The target is bacterial L-lysine 2,3-aminomutase: MRKREVGTCNRESNSLEHGLAYIEKNRAIDDVILSGGDPLLLDTESIDRILSKLKSFDHVEVIRIHTRVLCTLPSRITDNLVSVLKKYHPLYINTHFNHPLEITDMAASACAMLADAGIPLGCQTVLLKGINDTPEVMTELMKGLIRMRVRPYYLHHPDPVAGTAHLRPSLETGLNIIKSMRGHISGIAIPHYVIDLPGGYGKVPVTPEYIKSLDGNKAVVENYQGHRCQYLF

The starting nanobody (VHH), numbered sequentially along the chain: EVQLVESGGGLVQAGESLRLSCAASGSSSSRGTMGWYRQPPGKQREGVAAISKGGGTYYAESVKGRFAISKANAKNTVYLQMNSLRPEDTAVYYCKVWALRDSYWGQGTQVTVSS

Folding the sequences together gives this model.
């Protein structure tokens, strides 16, 4: 799949139109992400026009919306908004939750409205030192997400940004969190722990090493309890 | 087993302050994240505040700026300072210790804020 991200911040009003025109001409683009500002803070009529335009491109196979609204402003998810969004399947919504305390009754209700309309929900979480960087807190968050029908998608290691270094844990912290979940909670609740490579070289998963050796058609594999088994492949 | 005992609840007028305490006892109670939840009348339990082992704090939006969570590690005690109380803060307040498999909860302490 070839994807394109389109920002919906309209400080420069033609930047959205430029992005849409680019997608129209570049038929290799089949996966479109609406992001920037927050797309769901646009009025419902504007959202309808943008999605209608994207759907008119016969090469666009999927539309994704990245939004914080389910956590930060769940009241924005109205029956009217949902009635518009569900016209544009396949449509996916990715949202953000970083702590179990953010899972409120209003957030859960908003997620339910979207899920009841057949819109798949995913979540991106940032691993934050001193906030959510323990197995106990992160496990409760991940379980809370699946209870709202929100699939944990990514757990991001924080990018190195000036003024936020105190929030960056070690990679070992993130690995230990993933390790603590594997074999202890449902696999559907375990996110991909990822880093963004510097220089725009992309996002890569960071995983515990479960394969201890490979030799011909066999591997020695260690499970979450340290038990080693041979696996023939 | 971890036991959690809350204290400091009571009846106050709007605009006043209360300080809740939660003493943790039992095995391995001196480690991990601790926090407070509350259950308003006729509503589900909701999160209020959490404090990590290293002292990092997190607050529900409805209490940010009014409530402060703190910890006395030597006493295995967590505190919730509740300032500028409003009638909507009326709830049973529960202490919580996050644990990997099951979290531990206190029995709760009633806070009632009259107008």
């Amino acid at each position: 799949m070839r994807k394109r991200e389109v920002g919906t911040c309209n400080r420069e009003s033609n930047s959205l139109e430029h992005g849409l025109a680019y997608i129209e001409k570049n038929r290799a683009i089949d996966d479109v992400i609406l992001s920037g500002g927050d797309p769901l803070l646009l009025d419902t009529e504007s959202i309808d026009r943008i999605l209608s335009k994207l759907k008119s491109f016969d090469h666009v196979e999927v539309i994704r919306i990245h939004t914080r609204v389910l956590c930060t402003l769940p009241s924005r998810i109205t029956d009217n908004l949902v009635s518009v969004l569900k016209k544009y399947h396949p449509l996916y919504i990715n949202t953000h939750f970083n702590h179990p305390l953010e899972i409120t009754d209003m957030a859960a209700s908003a997620c339910a409205m979207l899920a009841d309309a057949g819109i798949p929900l995913g979540c991106q979480t940032v691993l934050l030192k001193g906030i959510n960087d323990t197995p106990e807190v992160m496990t409760e968050l991940m379980k809370g997400l699946i209870r709202m029908r929100v699939r944990p998608y990514y757990l991001h290691h924080p990018d190195p940004v000036a003024g936020t270094a105190h929030l960056r844990p070690s990679l070992e912290t993130g690995l230990n969190i993933i390790k603590s979940m594997r074999g202890h909670i449902s696999g559907i609740a375990i996110p991909h722990y990822v880093i963004d490579l510097p220089g725009g070289y992309g996002k890569v998963p960071v995983t515990p090493e479960y394969i201890k050796s490979l030799d011909g058609n066999k591997a020695v594999v260690e499970n979450y309890q340290g038990h080693r088994c041979q696996y023939l492949f | 087993e971890v036991q959690l005992v809350e204290s400091g609840g009571g009846l106050v007028q709007a605009g006043e302050s209360l300080r809740l305490s939660c003493a943790a006892s039992g095995s391995s109670s001196s480690r991990g994240t601790m926090g407070w939840y509350r259950q308003p009348p006729g509503k589900q339990r909701e999160g209020v505040a959490a404090i990590s082992k290293g002292g990092g704090t997190y607050y529900a939006e409805s209490v940010k700026g009014r409530f402060a969570i703190s910890k006395a590690n030597a006493k295995n005690t967590v505190y919730l300072q509740m300032n500028s109380l409003r009638p909507e803060d009326t709830a049973v307040y529960y202490c919580k210790v996050w644990a990997l498999r099951d979290s531990y909860w206190g029995q709760g302490t009633q806070v009632t804020v009259s107008s």

All structures and binding outcomes here are computed, not measured.

## Round 1: Y58F

As for Y58F, the binder ends up with better predicted binding. Its Tyr58, in CDR2, lies against the target's His99, Leu101, Glu102 and Ile131 and hydrogen bonds to Glu102. Phenylalanine gives up that bond but keeps the same neighbours, suggesting that the ring matters more than the hydroxyl on this partly hydrophobic patch. This becomes the working design.

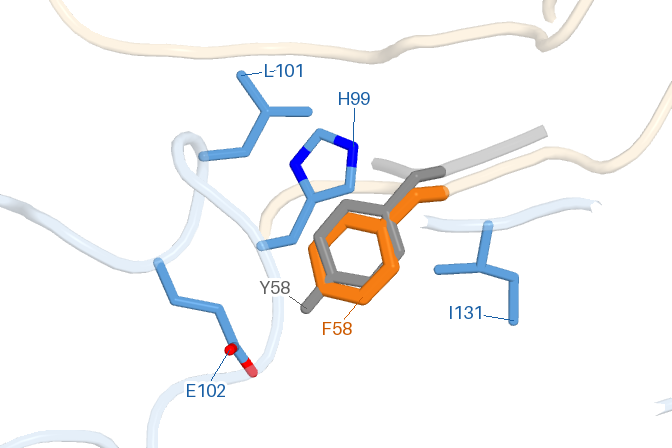
Y58F beside the target's His99, Leu101, Glu102 and Ile131, with the old side chain gray, the new one orange and target residues blue. Each close-up shows one of several predicted models, with close polar atoms joined by dashes; the description keeps to bonds found in a majority of the models.

## Round 2: S52G/G55D/W98F

With S52G/G55D/W98F in place, predicted binding is weaker than for the working design. In CDR2, Gly52 loses serine's hydrogen bond to the backbone of target Gly130, although the binder's Gly56 gains a backbone bond there. Asp55, like the glycine before it, makes no lasting contact.

In CDR3, Phe98 still covers the target's Glu136, Val137 and Glu140 and reaches Pro100, but lacks tryptophan's hydrogen bond to Glu140. The lost bonds may contribute, but the effects cannot be separated. The set is dropped.

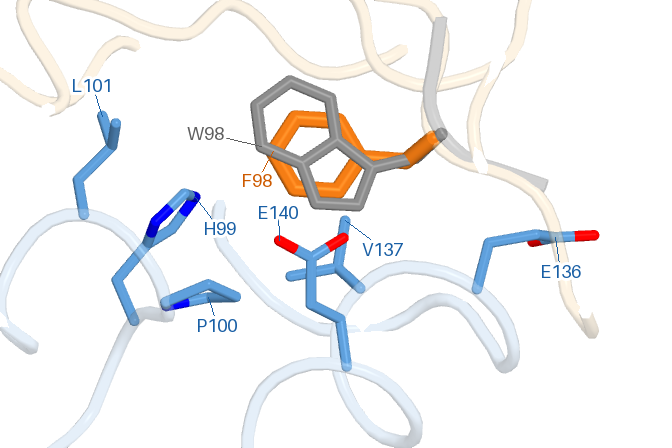
W98F among target residues including Pro100, Glu136, Val137 and Glu140.

## Round 3: S52Q/W98F/L100Q

In silico, S52Q/W98F/L100Q should raise affinity for the target. The longer Gln52 keeps the bond to the target's Gly130 backbone and adds hydrogen bonds to Asp133 and Thr134 in the same loop. Phe98 rests on Glu136 and Glu140, again without tryptophan's bond.

In CDR3, Leu100 only nestled against the target's Pro135 and Glu136. Gln100 lies along Pro135 and Thr139, hydrogen bonds to Thr139 and to Ser180's side chain and backbone, and uses its own backbone to bond to Lys143. The binder's Thr33 also gains packing and hydrogen bonds with Glu136.

Long, neutral amides plausibly suit these polar surfaces, though no mutation can take sole credit. All three are kept.

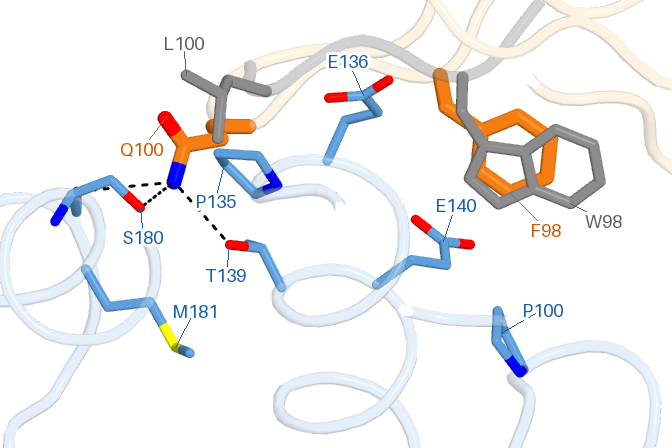
L100Q and W98F with target residues including Pro135, Glu136, Thr139, Glu140 and Ser180.

## Round 4: R31I/A99S

As for R31I/A99S, the binder is predicted to bind better. Position 31, in CDR1, has no persistent target contact as either residue, and position 99, in CDR3, only grazes the target's Glu136 before and after. The binder's Gln52 even loses its bonds to Thr134 and the Gly130 backbone. The contacts do not explain the gain, but both mutations join the working design.

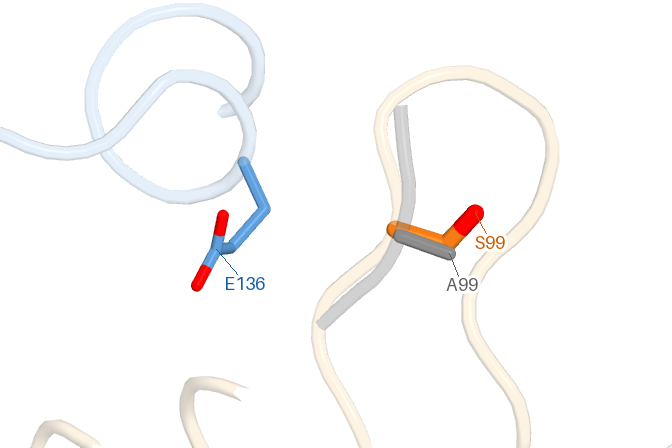
A99S next to the target's Glu136.

## Round 5: F58L/F98M

With F58L/F98M in place, predicted binding is far weaker, and no reliable complex emerges. The pair removes the binder's ring against the target's His99/Leu101 patch and its ring over Glu136 and Glu140. Leucine and methionine remain hydrophobic, so a flat aromatic face may be needed at one or both sites. The phenylalanines stay.

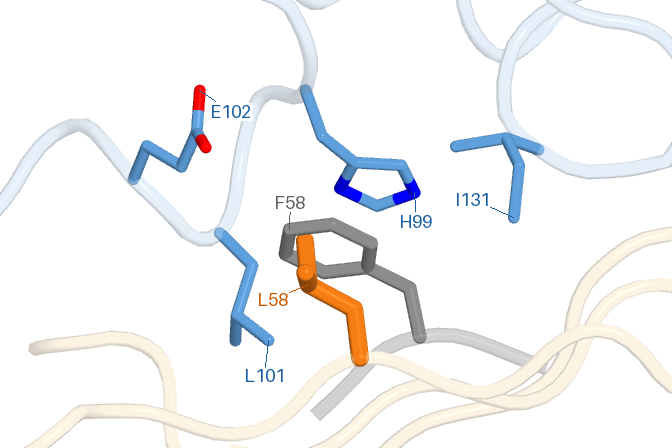
F58L beside the target's His99, Leu101, Glu102 and Ile131.

## Round 6: G32M/Q52R

In silico, G32M/Q52R should sharply lower affinity, leaving the binder's placement uncertain. Its Gly32, in CDR1, skims the target's Glu136, while Gln52 touches Gly130 and hydrogen bonds to Asp133. Arginine could in principle pair with that aspartate, but it may be too long, or methionine may crowd the space glycine left free. Neither is kept.

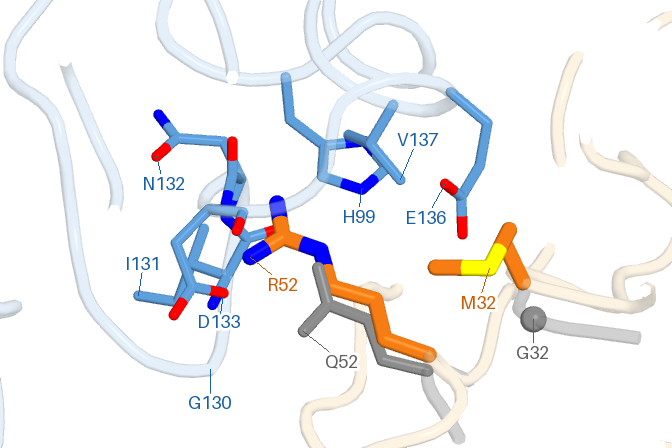
Q52R and G32M laid onto the earlier pose, near the target's Gly130, Asp133 and Glu136.

## Round 7: G56F/S99A

As for G56F/S99A, the binder ends up far worse in the prediction, without a convincing docked position. Its Gly56, in CDR2, brushes the target's Gly130, and Ser99 brushes Glu136. Earlier designs docked with Ala99, so a bulky ring so near the target loop is the likelier, though unproven, cause. The pair is discarded.

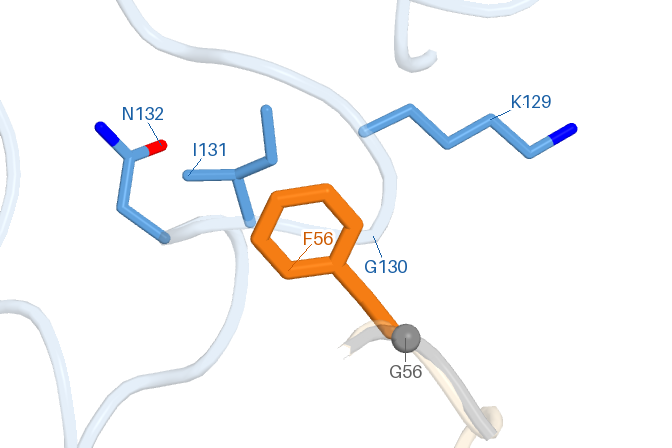
G56F laid onto the earlier pose, beside the target loop from Lys129 to Asn132.

## Round 8: G32E/Q52R/Q100L

With G32E/Q52R/Q100L in place, modelled binding is much weaker and no pose can be trusted. Glu32 would bring a negative charge near the target's Glu136, and Arg52 again displaces the glutamine that bonds to Asp133. Leu100, tolerated in the starting design, cannot make glutamine's side-chain bonds to Thr139 and Ser180. Any of these could hurt, and none goes forward.

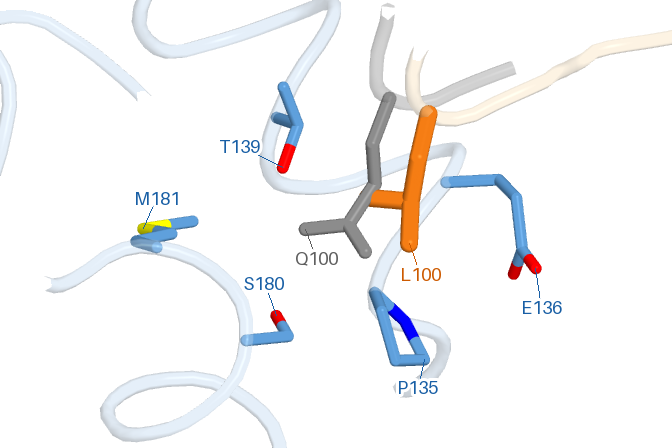
Q100L among the target's Pro135, Glu136, Thr139, Ser180 and Met181.

## Round 9: A50E

In silico, A50E should greatly reduce affinity, and the binding mode becomes unclear. The binder's Ala50, in CDR2, lightly touches the target's His99 and Leu101. Glutamate probably forces a longer, charged side chain against a hydrophobic spot, where shedding its water is costly. Alanine stays.

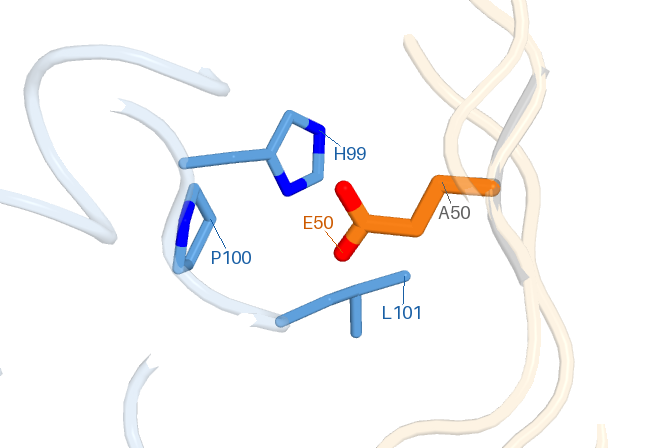
A50E laid onto the earlier pose, facing the target's His99, Pro100 and Leu101.

## Round 10: K96Y/S99R/R101K

As for K96Y/S99R/R101K, predicted binding ends up far worse, with no dependable pose. Among these CDR3 residues, Lys96 forms a salt bridge with the target's Glu140, whereas Ser99 and Arg101 only graze Glu136 and Lys143, respectively. Tyrosine cannot supply that charge pairing, making it a natural suspect, although the bulk of Arg99 could also matter. The working design is unchanged.

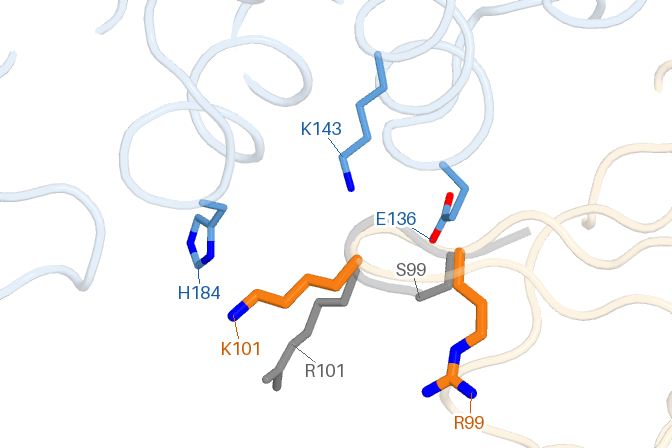
R101K and S99R near the target's Glu136, Lys143 and His184.

## Round 11: A50V

With A50V in place, predicted binding is about the same as for the working design. Valine makes fuller contact with the target's His99 and Leu101 than alanine does. The binder's Gln52 trades its contact with Gly130 for Thr134 and Val137, hydrogen bonding to Thr134.

Alongside A50E, this suggests that the site accepts a small hydrophobic side chain, but that more contact need not bring a gain. Ala50 is retained.

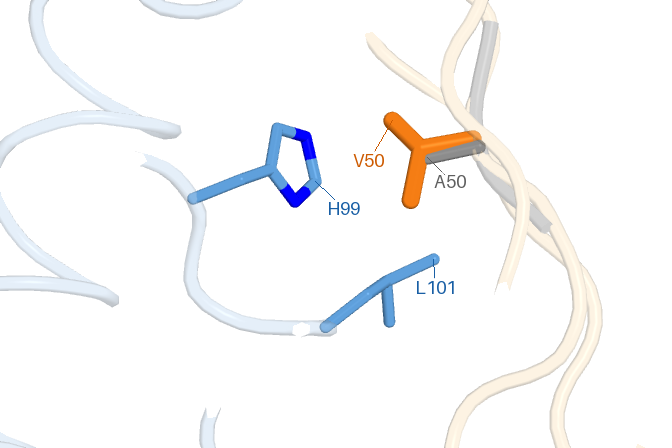
A50V against the target's His99 and Leu101.

## Round 12: T33L

In silico, T33L should lower affinity drastically, with no credible complex remaining. The binder's Thr33, in CDR1, tucks against the target's Glu136 and Val137 and hydrogen bonds to Glu136 through both side chain and backbone. Leucine lacks the hydroxyl and is larger, so it probably forfeits the side-chain bond and disturbs the close fit. Threonine stays.

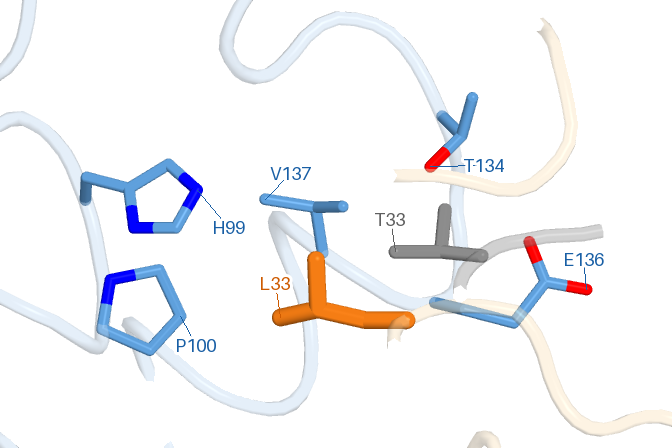
T33L with target residues including Thr134, Glu136 and Val137.

## Round 13: G32E/G56L

As for G32E/G56L, the binder is expected to bind far worse, and its position is unresolved. Both mutations replace glycines that just reach the target, at Glu136 and Gly130 respectively. Charge repulsion or crowding could be responsible. Every variant at position 32 has fared badly, but always alongside other mutations, so its role remains uncertain. Both glycines are retained.

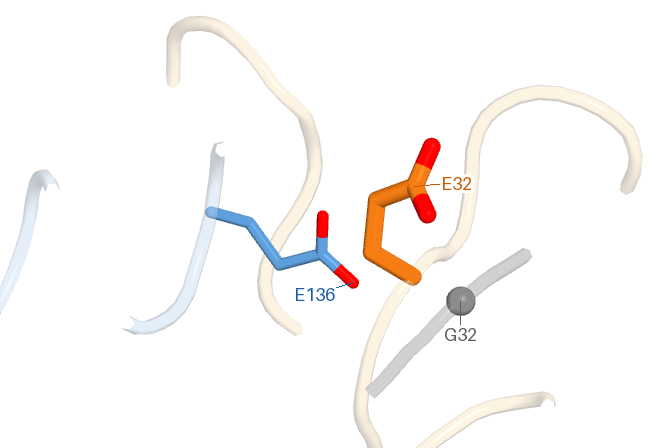
G32E laid onto the earlier pose, next to the target's Glu136.

## Round 14: G56S

With G56S in place, predicted binding is weaker than for the working design. Serine sits more firmly against the target's Gly130 than glycine did, and the binder's Gln52 gains a hydrogen bond to the backbone of Ile131, so the contacts do not account for the drop. Together with the phenylalanine and leucine variants, this hints that CDR2 needs glycine's small size or backbone freedom here. Gly56 stays.

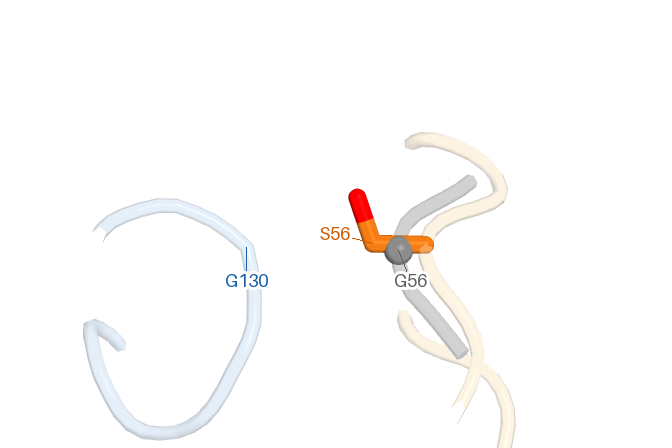
G56S beside the target's Gly130.

## The final design

The best design is the one from round 4, carrying R31I/S52Q/Y58F/W98F/A99S/L100Q. It has a confidently modelled interface and is predicted to bind far better than the starting nanobody.

Its sequence is: EVQLVESGGGLVQAGESLRLSCAASGSSSSIGTMGWYRQPPGKQREGVAAIQKGGGTFYAESVKGRFAISKANAKNTVYLQMNSLRPEDTAVYYCKVFSQRDSYWGQGTQVTVSS

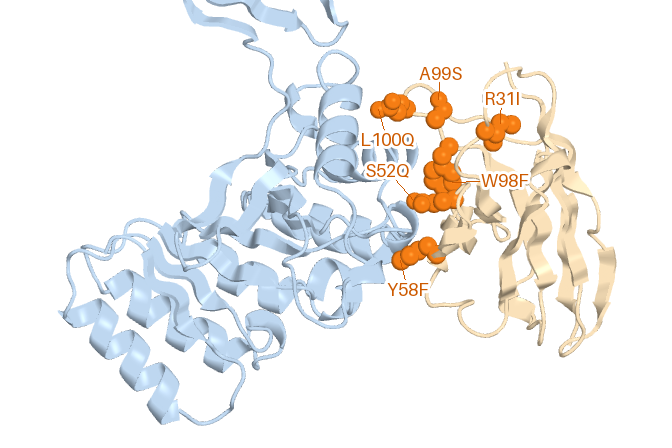
The whole final complex, with the target pale blue, the binder pale orange and side chains that differ from the start as orange spheres.

## What this target wants

The predictions favor an aromatic ring at binder position 58, phenylalanine over tyrosine, on the target's His99, Leu101, Glu102 and Ile131. The framework extends this contact, with Tyr37 on target Leu101 and Gln44 on Asp105.

Against the target helix bearing Glu136 and Glu140, the favored arrangement is a small hydrogen-bonding Thr33, a positive Lys96 and a flat Phe98. Glutamines supply the flanking hydrogen bonds: Gln52 to the target's Asp133, and Gln100 to Thr139, Lys143 and Ser180. Of these residues, only Thr33 was tested alone.

The predictions also favor keeping binder position 50 small and nonpolar and position 56 as glycine. They argue against glutamate at 50 and leucine at 33 and, less certainly, against enlarging Gly32, placing arginine at 52, or giving up the aromatic rings or the Lys96 salt bridge.